Designing a minibinder against human C11orf68

The starting design is an 82-residue minibinder that finds no reliable position on its target, the human UPF0696 protein C11orf68. All structures and outcomes here are predicted by a model, and none comes from an experiment.

Target sequence: EDGFTAEHLAAEAMAADMDPWLVFDARTTPATELDAWLAKYPPSQVTRYGDPGSPNSEPVGWIAVYGQGYSPNSGDVQGLQAAWEALQTSGRPITPGTLRQLAITHHVLSGKWLMHLAPGFKLDHAWAGIARAVVEGQLQVAKVSPRAKEGGRQVICVYTDDFTDRLGVLEADSAIRAAGIKCLLTYKPDVYTYLGIYRANRWHLCPTLYESRFQLGGSARGSRVLDRANNVELT

Starting design: SETIEVTVTEETSPEEVAEEIVKALEEGAEKVRLTAEGPEAVERAFEAIAEVAKRLGRKVTITFRIREEDGKVKVTITISLE

Folding the sequences together gives this model.
Amino acid sequence: EDGFTAEHLAAEAMAADMDPWLVFDARTTPATELDAWLAKYPPSQVTRYGDPGSPNSEPVGWIAVYGQGYSPNSGDVQGLQAAWEALQTSGRPITPGTLRQLAITHHVLSGKWLMHLAPGFKLDHAWAGIARAVVEGQLQVAKVSPRAKEGGRQVICVYTDDFTDRLGVLEADSAIRAAGIKCLLTYKPDVYTYLGIYRANRWHLCPTLYESRFQLGGSARGSRVLDRANNVELT
Amino acid sequence: SETIEVTVTEETSPEEVAEEIVKALEEGAEKVRLTAEGPEAVERAFEAIAEVAKRLGRKVTITFRIREEDGKVKVTITISLE
């Protein structure tokens, strides 16, 4: 049941990746145009398939903002996948360290903080804050899902370029909190996505590397972060 | 005065540092403070912290401070048990 549901969600995510995206690209668009763009395309109103009355007439897979320093680089994904196949037949133990080393060797280092919000003002406000942080240079790249027909929660993904760089991942968490985000955040390296490793997997690997919870007062970070692999809580 | 200071470099053995940290905490130190400069030293410090958590069999809580001085990144990590 859950595995069946997870495969369905993965297929929908792949389809969204292949459909057109709405992009504000700070590398080619002046920052002064961001507020108008945000007002035109609030994620709670941009529909997945271009419903009547929405700001988009065509399907939209993702709404994205690219920062000035954004440089797309997926790394050696094909080599990663080949090495993963060989490893599975080698008899060597498969651990989180195994996945980390594969990611390093093949330069597949990106990852993302995720947050899930219901359609409405809170989602649109959170997205606007994230988008401004990207354009201002505190974050590199973010995307948000459009509104689905069913009206379920939408996801904001905030990318970092190296999940093995704990400092960079934690700095992104801090920048998200500085944008006023108070909901639960989870961090997932892209290597798990490229290898098809989801929550229910036969190696009992946890694709969520960190969890971040907002913390009122007392914390220099503004959040409490749990490293799920090493059982370390950062405050 | 009950804070134990440890400097971590890229050549530091995470297991030896972890043993020092565990001993200090078991002997009643309130805090252990690790200082690391540069990305390799920081990685060694986190490897040591993970080993501490494994040896103690419990969650380890850290406070984490980043400073940039003259283009160098310095990190101070304070370890406490919770």
């Amino acid at each position: 049941e859950d595995g069946f549901t997870a495969e369905h969600l993965a297929a929908e995510a792949m389809a969204a990746d292949m459909d057109p995206w709405l992009v504000f690209d700070a590398r080619t668009t002046p920052a002064t145009e961001l507020d108008a763009w945000l007002a035109k395309y609030p994620p709670s109103q941009v529909t997945r398939y271009g419903d009547p009355g929405s700001p988009n007439s065509e399907p939209v897979g993702w709404i994205a903002v690219y920062g000035q320093g954004y440089s797309p680089n997926s790394g050696d994904v094909q080599g990663l996948q080949a090495a993963w196949e060989a490893l599975q037949t080698s008899g060597r133990p498969i651990t989180p360290g195994t996945l980390r080393q594969l990611a390093i060797t093949h330069h597949v280092l990106s990852g993302k903080w995720l947050m899930h919000l219901a359609p409405g003002f809170k989602l649109d406000h959170a997205w606007a804050g994230i988008a401004r942080a990207v354009v201002e240079g505190q974050l590199q790249v973010a995307k948000v899902s459009p509104r689905a027909k069913e009206g379920g929660r939408q996801v904001i993904c905030v990318y970092t370029d190296d999940f093995t760089d704990r400092l960079g991942v934690l700095e992104a968490d801090s920048a998200i909190r500085a944008a006023g985000i108070k909901c639960l955040l989870t961090y997932k390296p892209d290597v798990y996505t490229y290898l098809g490793i989801y929550r229910a997997n036969r190696w009992h690997l946890c694709p969520t590397l960190y969890e971040s919870r907002f913390q009122l007062g007392g914390s220099a970070r503004g959040s409490r972060v749990l490293d799920r692999a090493n059982n370390v809580e950062l405050t | 005065s009950e804070t134990i200071e440890v400097t971590v470099t890229e050549e530091t053995s995470p297991e030896e540092v972890a043993e020092e940290i565990v001993k200090a905490l078991e002997e009643g130190a309130e805090k252990v403070r690790l200082t690391a400069e540069g990305p390799e030293a920081v990685e060694r410090a986190f490897e040591a912290i993970a080993e501490v958590a494994k040896r103690l069999g419990r969650k380890v809580t850290i406070t984490f401070r980043i400073r940039e001085e003259d283009g160098k990144v310095k990190v101070t990590i304070t370890i406490s048990l919770e």

Each design is made from, and compared with, the best so far, called the reference. Substitutions are always in the binder.

1. What does P39R+K59R do, given that binder Pro39 in helix 2 and Lys59 in a loop have no dependable contacts? Prediction: The design scores as poorly as the start, which remains the reference. These arginines are not enough to settle the binder on the target.

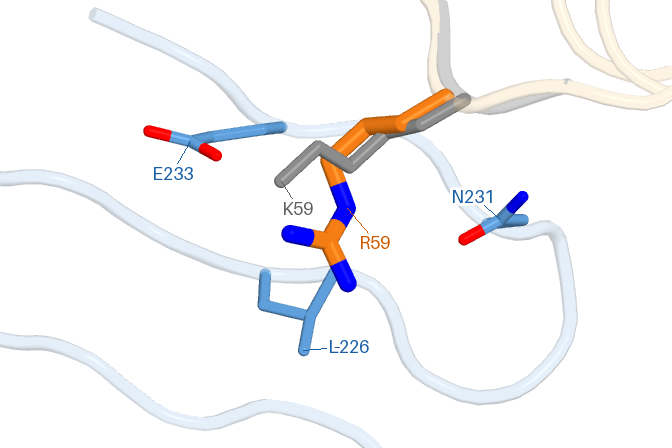
K59R is shown near target Leu226, Asn231 and Glu233, with the old side chain gray, the new one orange and target residues blue. Here and below, any dashes link polar atoms that lie close in one sampled model; the description keeps to bonds found in a majority of the models.

2. What about R58Y, which puts an aromatic ring in place of a loop arginine with no established partner? Prediction: It scores level with the reference and is dropped. The binder's placement is still uncertain.

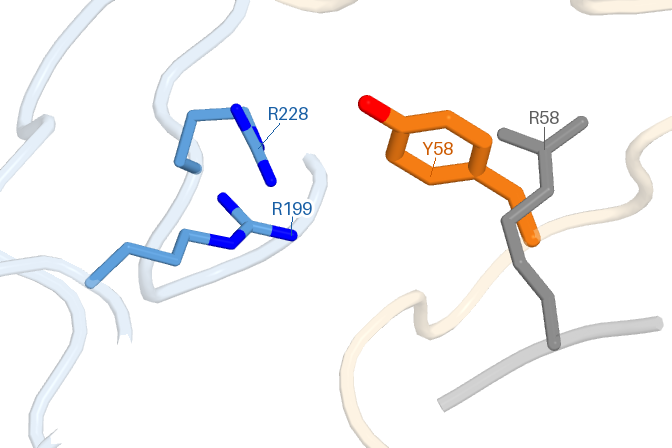
R58Y is shown with target Arg199 and Arg228, the old binder superimposed on the new pose.

3. How does P39R+E68Y fare, changing helix 2 and strand 3 where neither old residue has a defined contact? Prediction: It scores far above the reference and replaces it. The binder now docks, with its Arg39 forming salt bridges to target Asp165 and Glu171 and resting against Leu167. Binder Tyr68 hydrogen-bonds to target Glu171. Adding a positive charge and removing a negative one probably suits this acidic patch. P39R did not help in design 1, but E68Y is untested alone, so the credit stays with the pair.

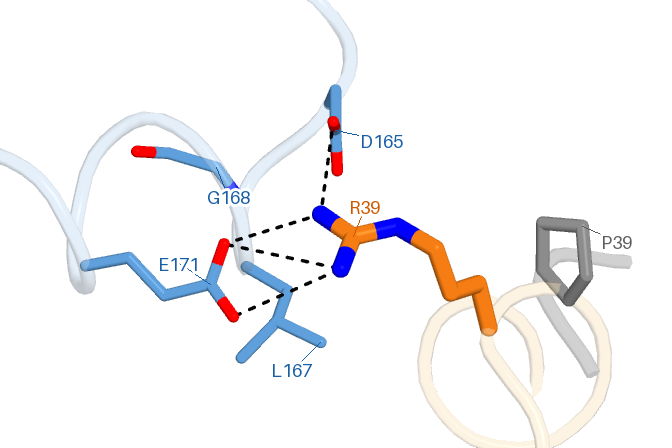
P39R is shown with target Asp165, Leu167, Gly168 and Glu171.

4. What follows from V42I+I62V? Binder Val42 in helix 2 touches target Leu167. Binder Ile62 in strand 3 lies against target Val232 and Leu234, its backbone paired with Glu233 and Thr235. Prediction: The design falls far below the reference and is discarded. It no longer docks reliably, which suggests a fit sensitive to small changes in bulk, though neither substitution can be blamed alone.

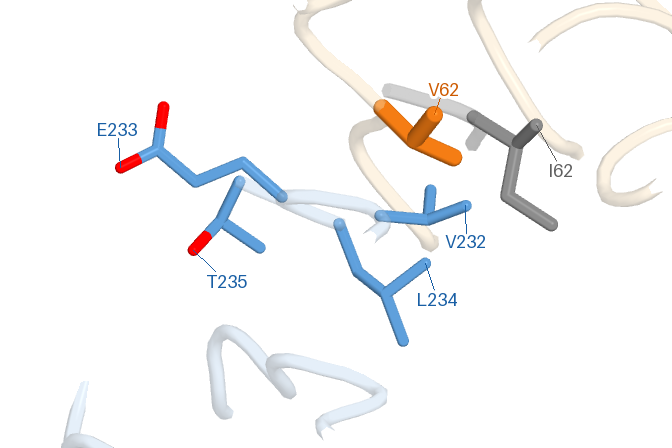
I62V is shown with target Val232, Glu233, Leu234 and Thr235.

5. What happens when F46W enlarges the helix 2 ring that sits against target Arg166, Leu170 and Leu234? Prediction: It scores far below the reference, so Phe46 stays. The binder loses its defined pose, perhaps because the larger ring is hard to accommodate with the rest of this sequence.

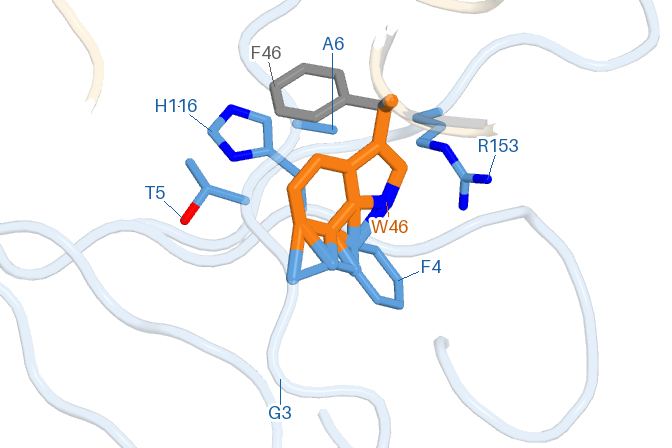
F46W is shown with target Phe4, His116 and Arg153, the old binder superimposed on the new pose.

6. What does K59R do alone, when binder Lys59 touches target Asn231 and forms a salt bridge with Glu233? Prediction: The score is about the same, and design 3 remains the reference. Binder Arg59 reaches target Leu226 and hydrogen-bonds to Asn231. The salt bridge goes, as does a hydrogen bond from binder Arg65 to the backbone of target Thr235, so gains and losses may cancel.

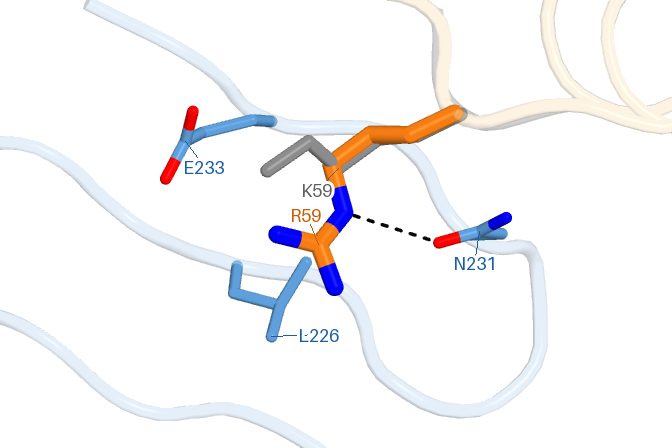
K59R is shown with target Leu226, Asn231 and Glu233.

7. How does F46W+I66K compare? Binder Phe46 meets target Arg166, Leu170 and Leu234, while binder Ile66 in strand 3 leans on target Leu167. Prediction: Scoring above the reference, this design takes its place. Binder Trp46 contacts target Arg166, Leu170 and Val232 and donates a hydrogen bond to Asp227, which phenylalanine's ring cannot do. Binder Lys66 only grazes target Leu167 and Glu171, and binder Arg39 shifts from those residues toward target Asp162 and Thr164. Only I66K separates this from design 5, so tryptophan appears to need it. Lysine may suit the nearby acidic surface, but its light contacts do not explain so large a difference.

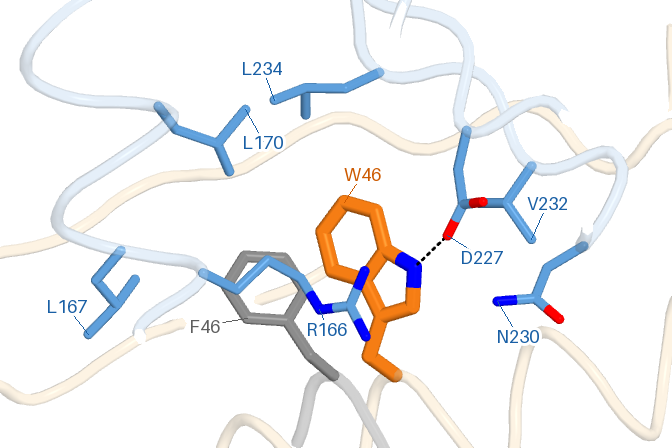
F46W is shown with target Arg166, Leu170, Asp227, Val232 and Leu234.

8. What comes of E47D+A50I+K59R? In binder helix 2, Glu47 has no lasting contact and Ala50 touches target Asn230, while binder Lys59 meets target Asn231 and Glu233. Prediction: It roughly ties with the reference and is not kept. Binder Asp47 gains a salt bridge to target Arg166, Ile50 keeps alanine's partner, and Arg59 makes the same trade as in design 6. Binder Arg39 loses its bonds to target Asp162 and Thr164, possibly offsetting the gains.

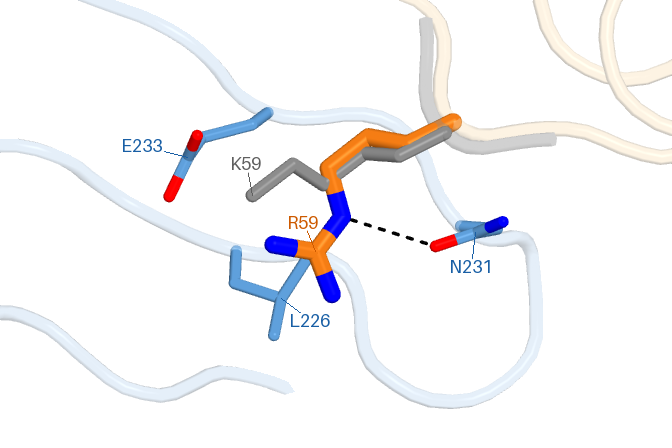
K59R is shown beside target Leu226, Asn231 and Glu233.

9. What is the effect of V60I+F64I in strand 3? Binder Val60 pairs its backbone with target Asn231 and Glu233, and binder Phe64 covers target Leu167, Leu170 and Leu234. Prediction: The pair scores far below the reference and is dropped. Binder Ile60 adds contact with target Val232, but neither Ile64 nor Trp46 of the binder reaches target Leu170. Removing the ring probably leaves this hydrophobic patch poorly covered, although F64I is not tested alone.

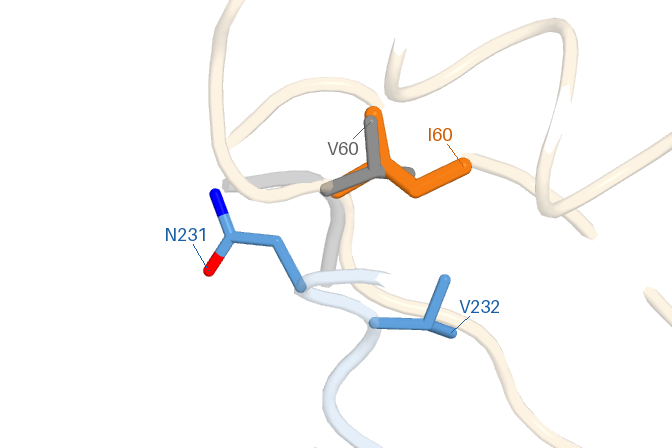
V60I is shown with target Asn231 and Val232.

10. Where does W46F+A50L+K66I lead? Binder Trp46 contacts target Arg166, Leu170, Asp227 and Val232, binder Ala50 meets target Asn230, and binder Lys66 brushes target Leu167 and Glu171. Prediction: It lands far below the reference, which stays design 7. No dependable pose remains. The reversions make this design 3 plus A50L, which points to leucine. Isoleucine was tolerated there in design 8, so shape or sequence context may matter more than size.

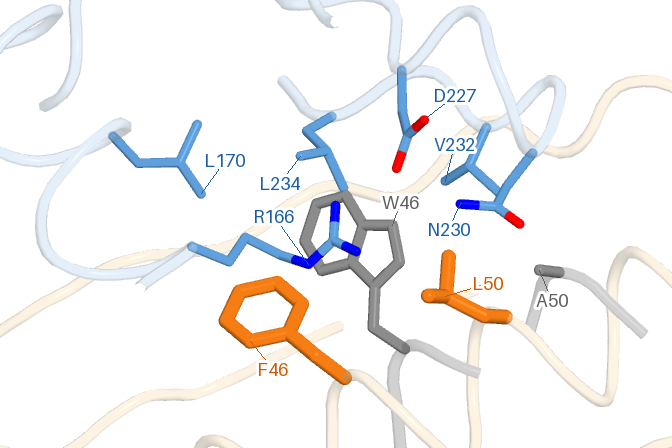
W46F+A50L is shown with target Arg166, Leu170, Asp227, Asn230, Val232 and Leu234.

11. What does K59R+R65E change? Binder Lys59 contacts target Asn231 and Glu233, while binder Arg65 in strand 3 has no persistent partner. Prediction: The score hardly moves, and the reference stands. Binder Arg59 again trades its salt bridge for a hydrogen bond to target Asn231, and lies near the like charge of target Arg228. Binder Glu65 finds no steady partner either, which may be why the charge reversal is tolerated.

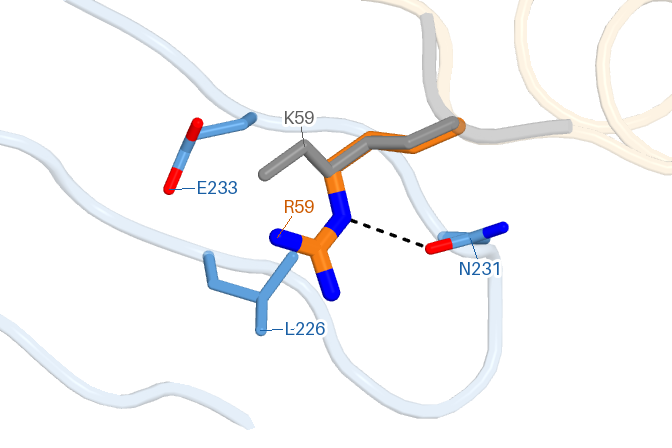
K59R is shown next to target Leu226, Asn231 and Glu233.

12. How does E47D+K59R+V60I+I62V perform? Binder Glu47 lacks a regular contact, and binder Lys59 forms a salt bridge with target Glu233. Binder Val60 and Ile62 pair with the target's last strand, the isoleucine also touching target Val232 and Leu234. Prediction: It scores above the reference, and all four substitutions are carried forward. Binder Asp47 forms a salt bridge with target Arg166, and binder Arg59 hydrogen-bonds to target Asn231. The backbone pairing survives, with binder Ile60 now against target Val232 and binder Val62 against target Leu234. V60I and I62V each appeared in a design that scored far below its reference, so together they may compensate by moving bulk along the strand. No single substitution can be credited.

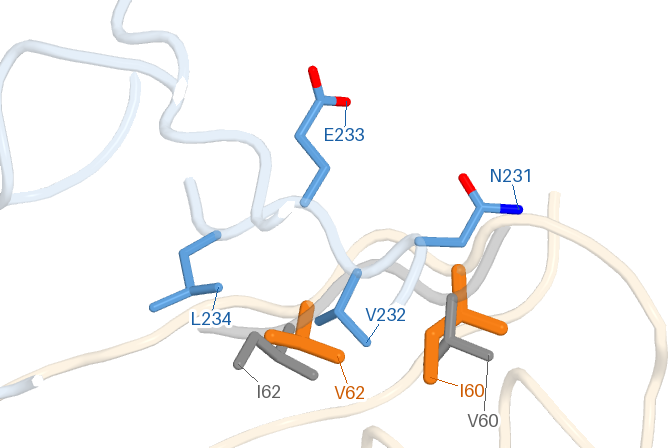
V60I+I62V is shown with target Asn231, Val232, Glu233 and Leu234.

13. What if F64Y adds a hydroxyl to the binder ring lying on target Leu167, Leu170 and Leu234? Prediction: This scores below the reference, so Phe64 is retained. Binder Tyr64 keeps the backbone hydrogen bond to target Thr235 but exchanges contact with target Leu167 for Arg221. The polar hydroxyl probably suits the leucine patch less well.

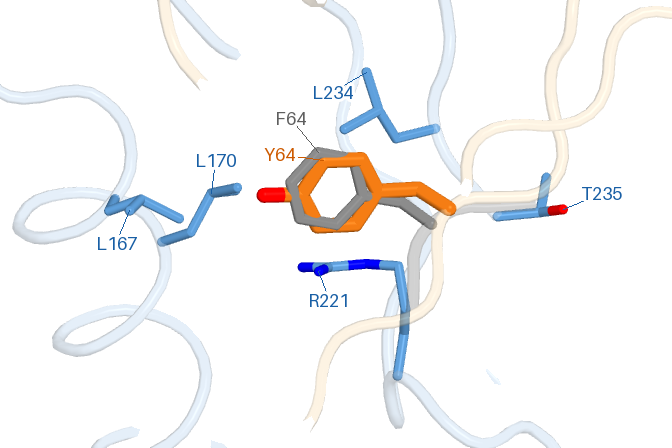
F64Y is shown with target Leu167, Leu170, Arg221, Leu234 and Thr235.

14. What results from E43N in helix 2? Binder Glu43 makes a salt bridge and hydrogen bonds with target Arg166, but sits near the like charge of target Asp165. Prediction: It scores about even with the reference and is not adopted. Binder Asn43 hydrogen-bonds to the backbone of target Thr164 and Arg166. Relief from repulsion may balance the lost salt bridge.

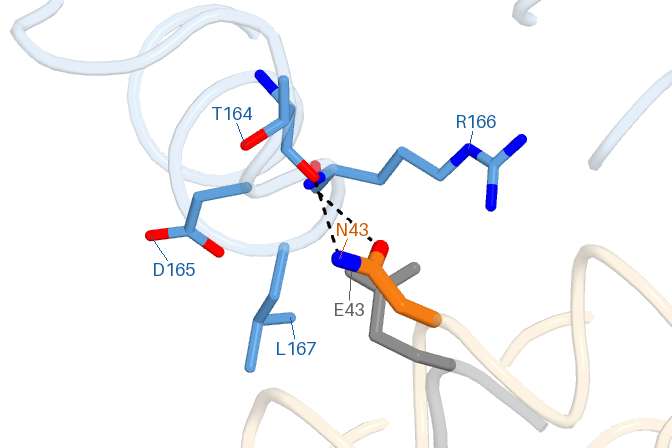
E43N is shown with target Thr164, Asp165, Arg166 and Leu167.

The best overall is design 12, which scores far above the start and has a confidently predicted interface. It carries P39R+F46W+E47D+K59R+V60I+I62V+I66K+E68Y.

Final sequence: SETIEVTVTEETSPEEVAEEIVKALEEGAEKVRLTAEGREAVERAWDAIAEVAKRLGRRITVTFRKRYEDGKVKVTITISLE

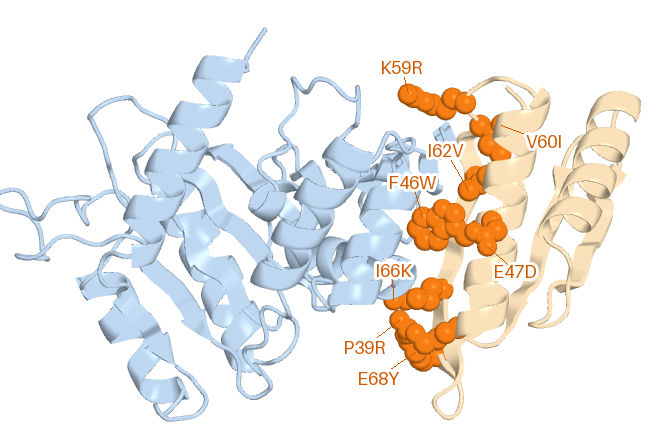
The final complex has the target in pale blue, the binder in pale orange and side chains that differ from the start as orange spheres.

What does this target want from a binder? The predictions favor a strand that pairs with target Asn231 to Thr235 through the backbone of binder positions 60, 62 and 64. Hydrophobic side chains there, together with binder Val42 and Trp46, cover target Leu167, Leu170, Val232 and Leu234. Phenylalanine is preferred at 64, while Ile60 is favored alongside Val62, and Trp46 alongside Lys66.

Around this core, the predictions favor complementary polar groups: binder Arg39, Lys66 and Tyr68 facing the acidic patch of target Asp165 and Glu171, and binder Asp47 facing target Arg166. Binder positions 43, 59 and 65 tolerate the alternatives tried. The predictions argue against tyrosine at 64 and, in the backgrounds tested, against Leu50, V42I+I62V, V60I+F64I and Trp46 without Lys66.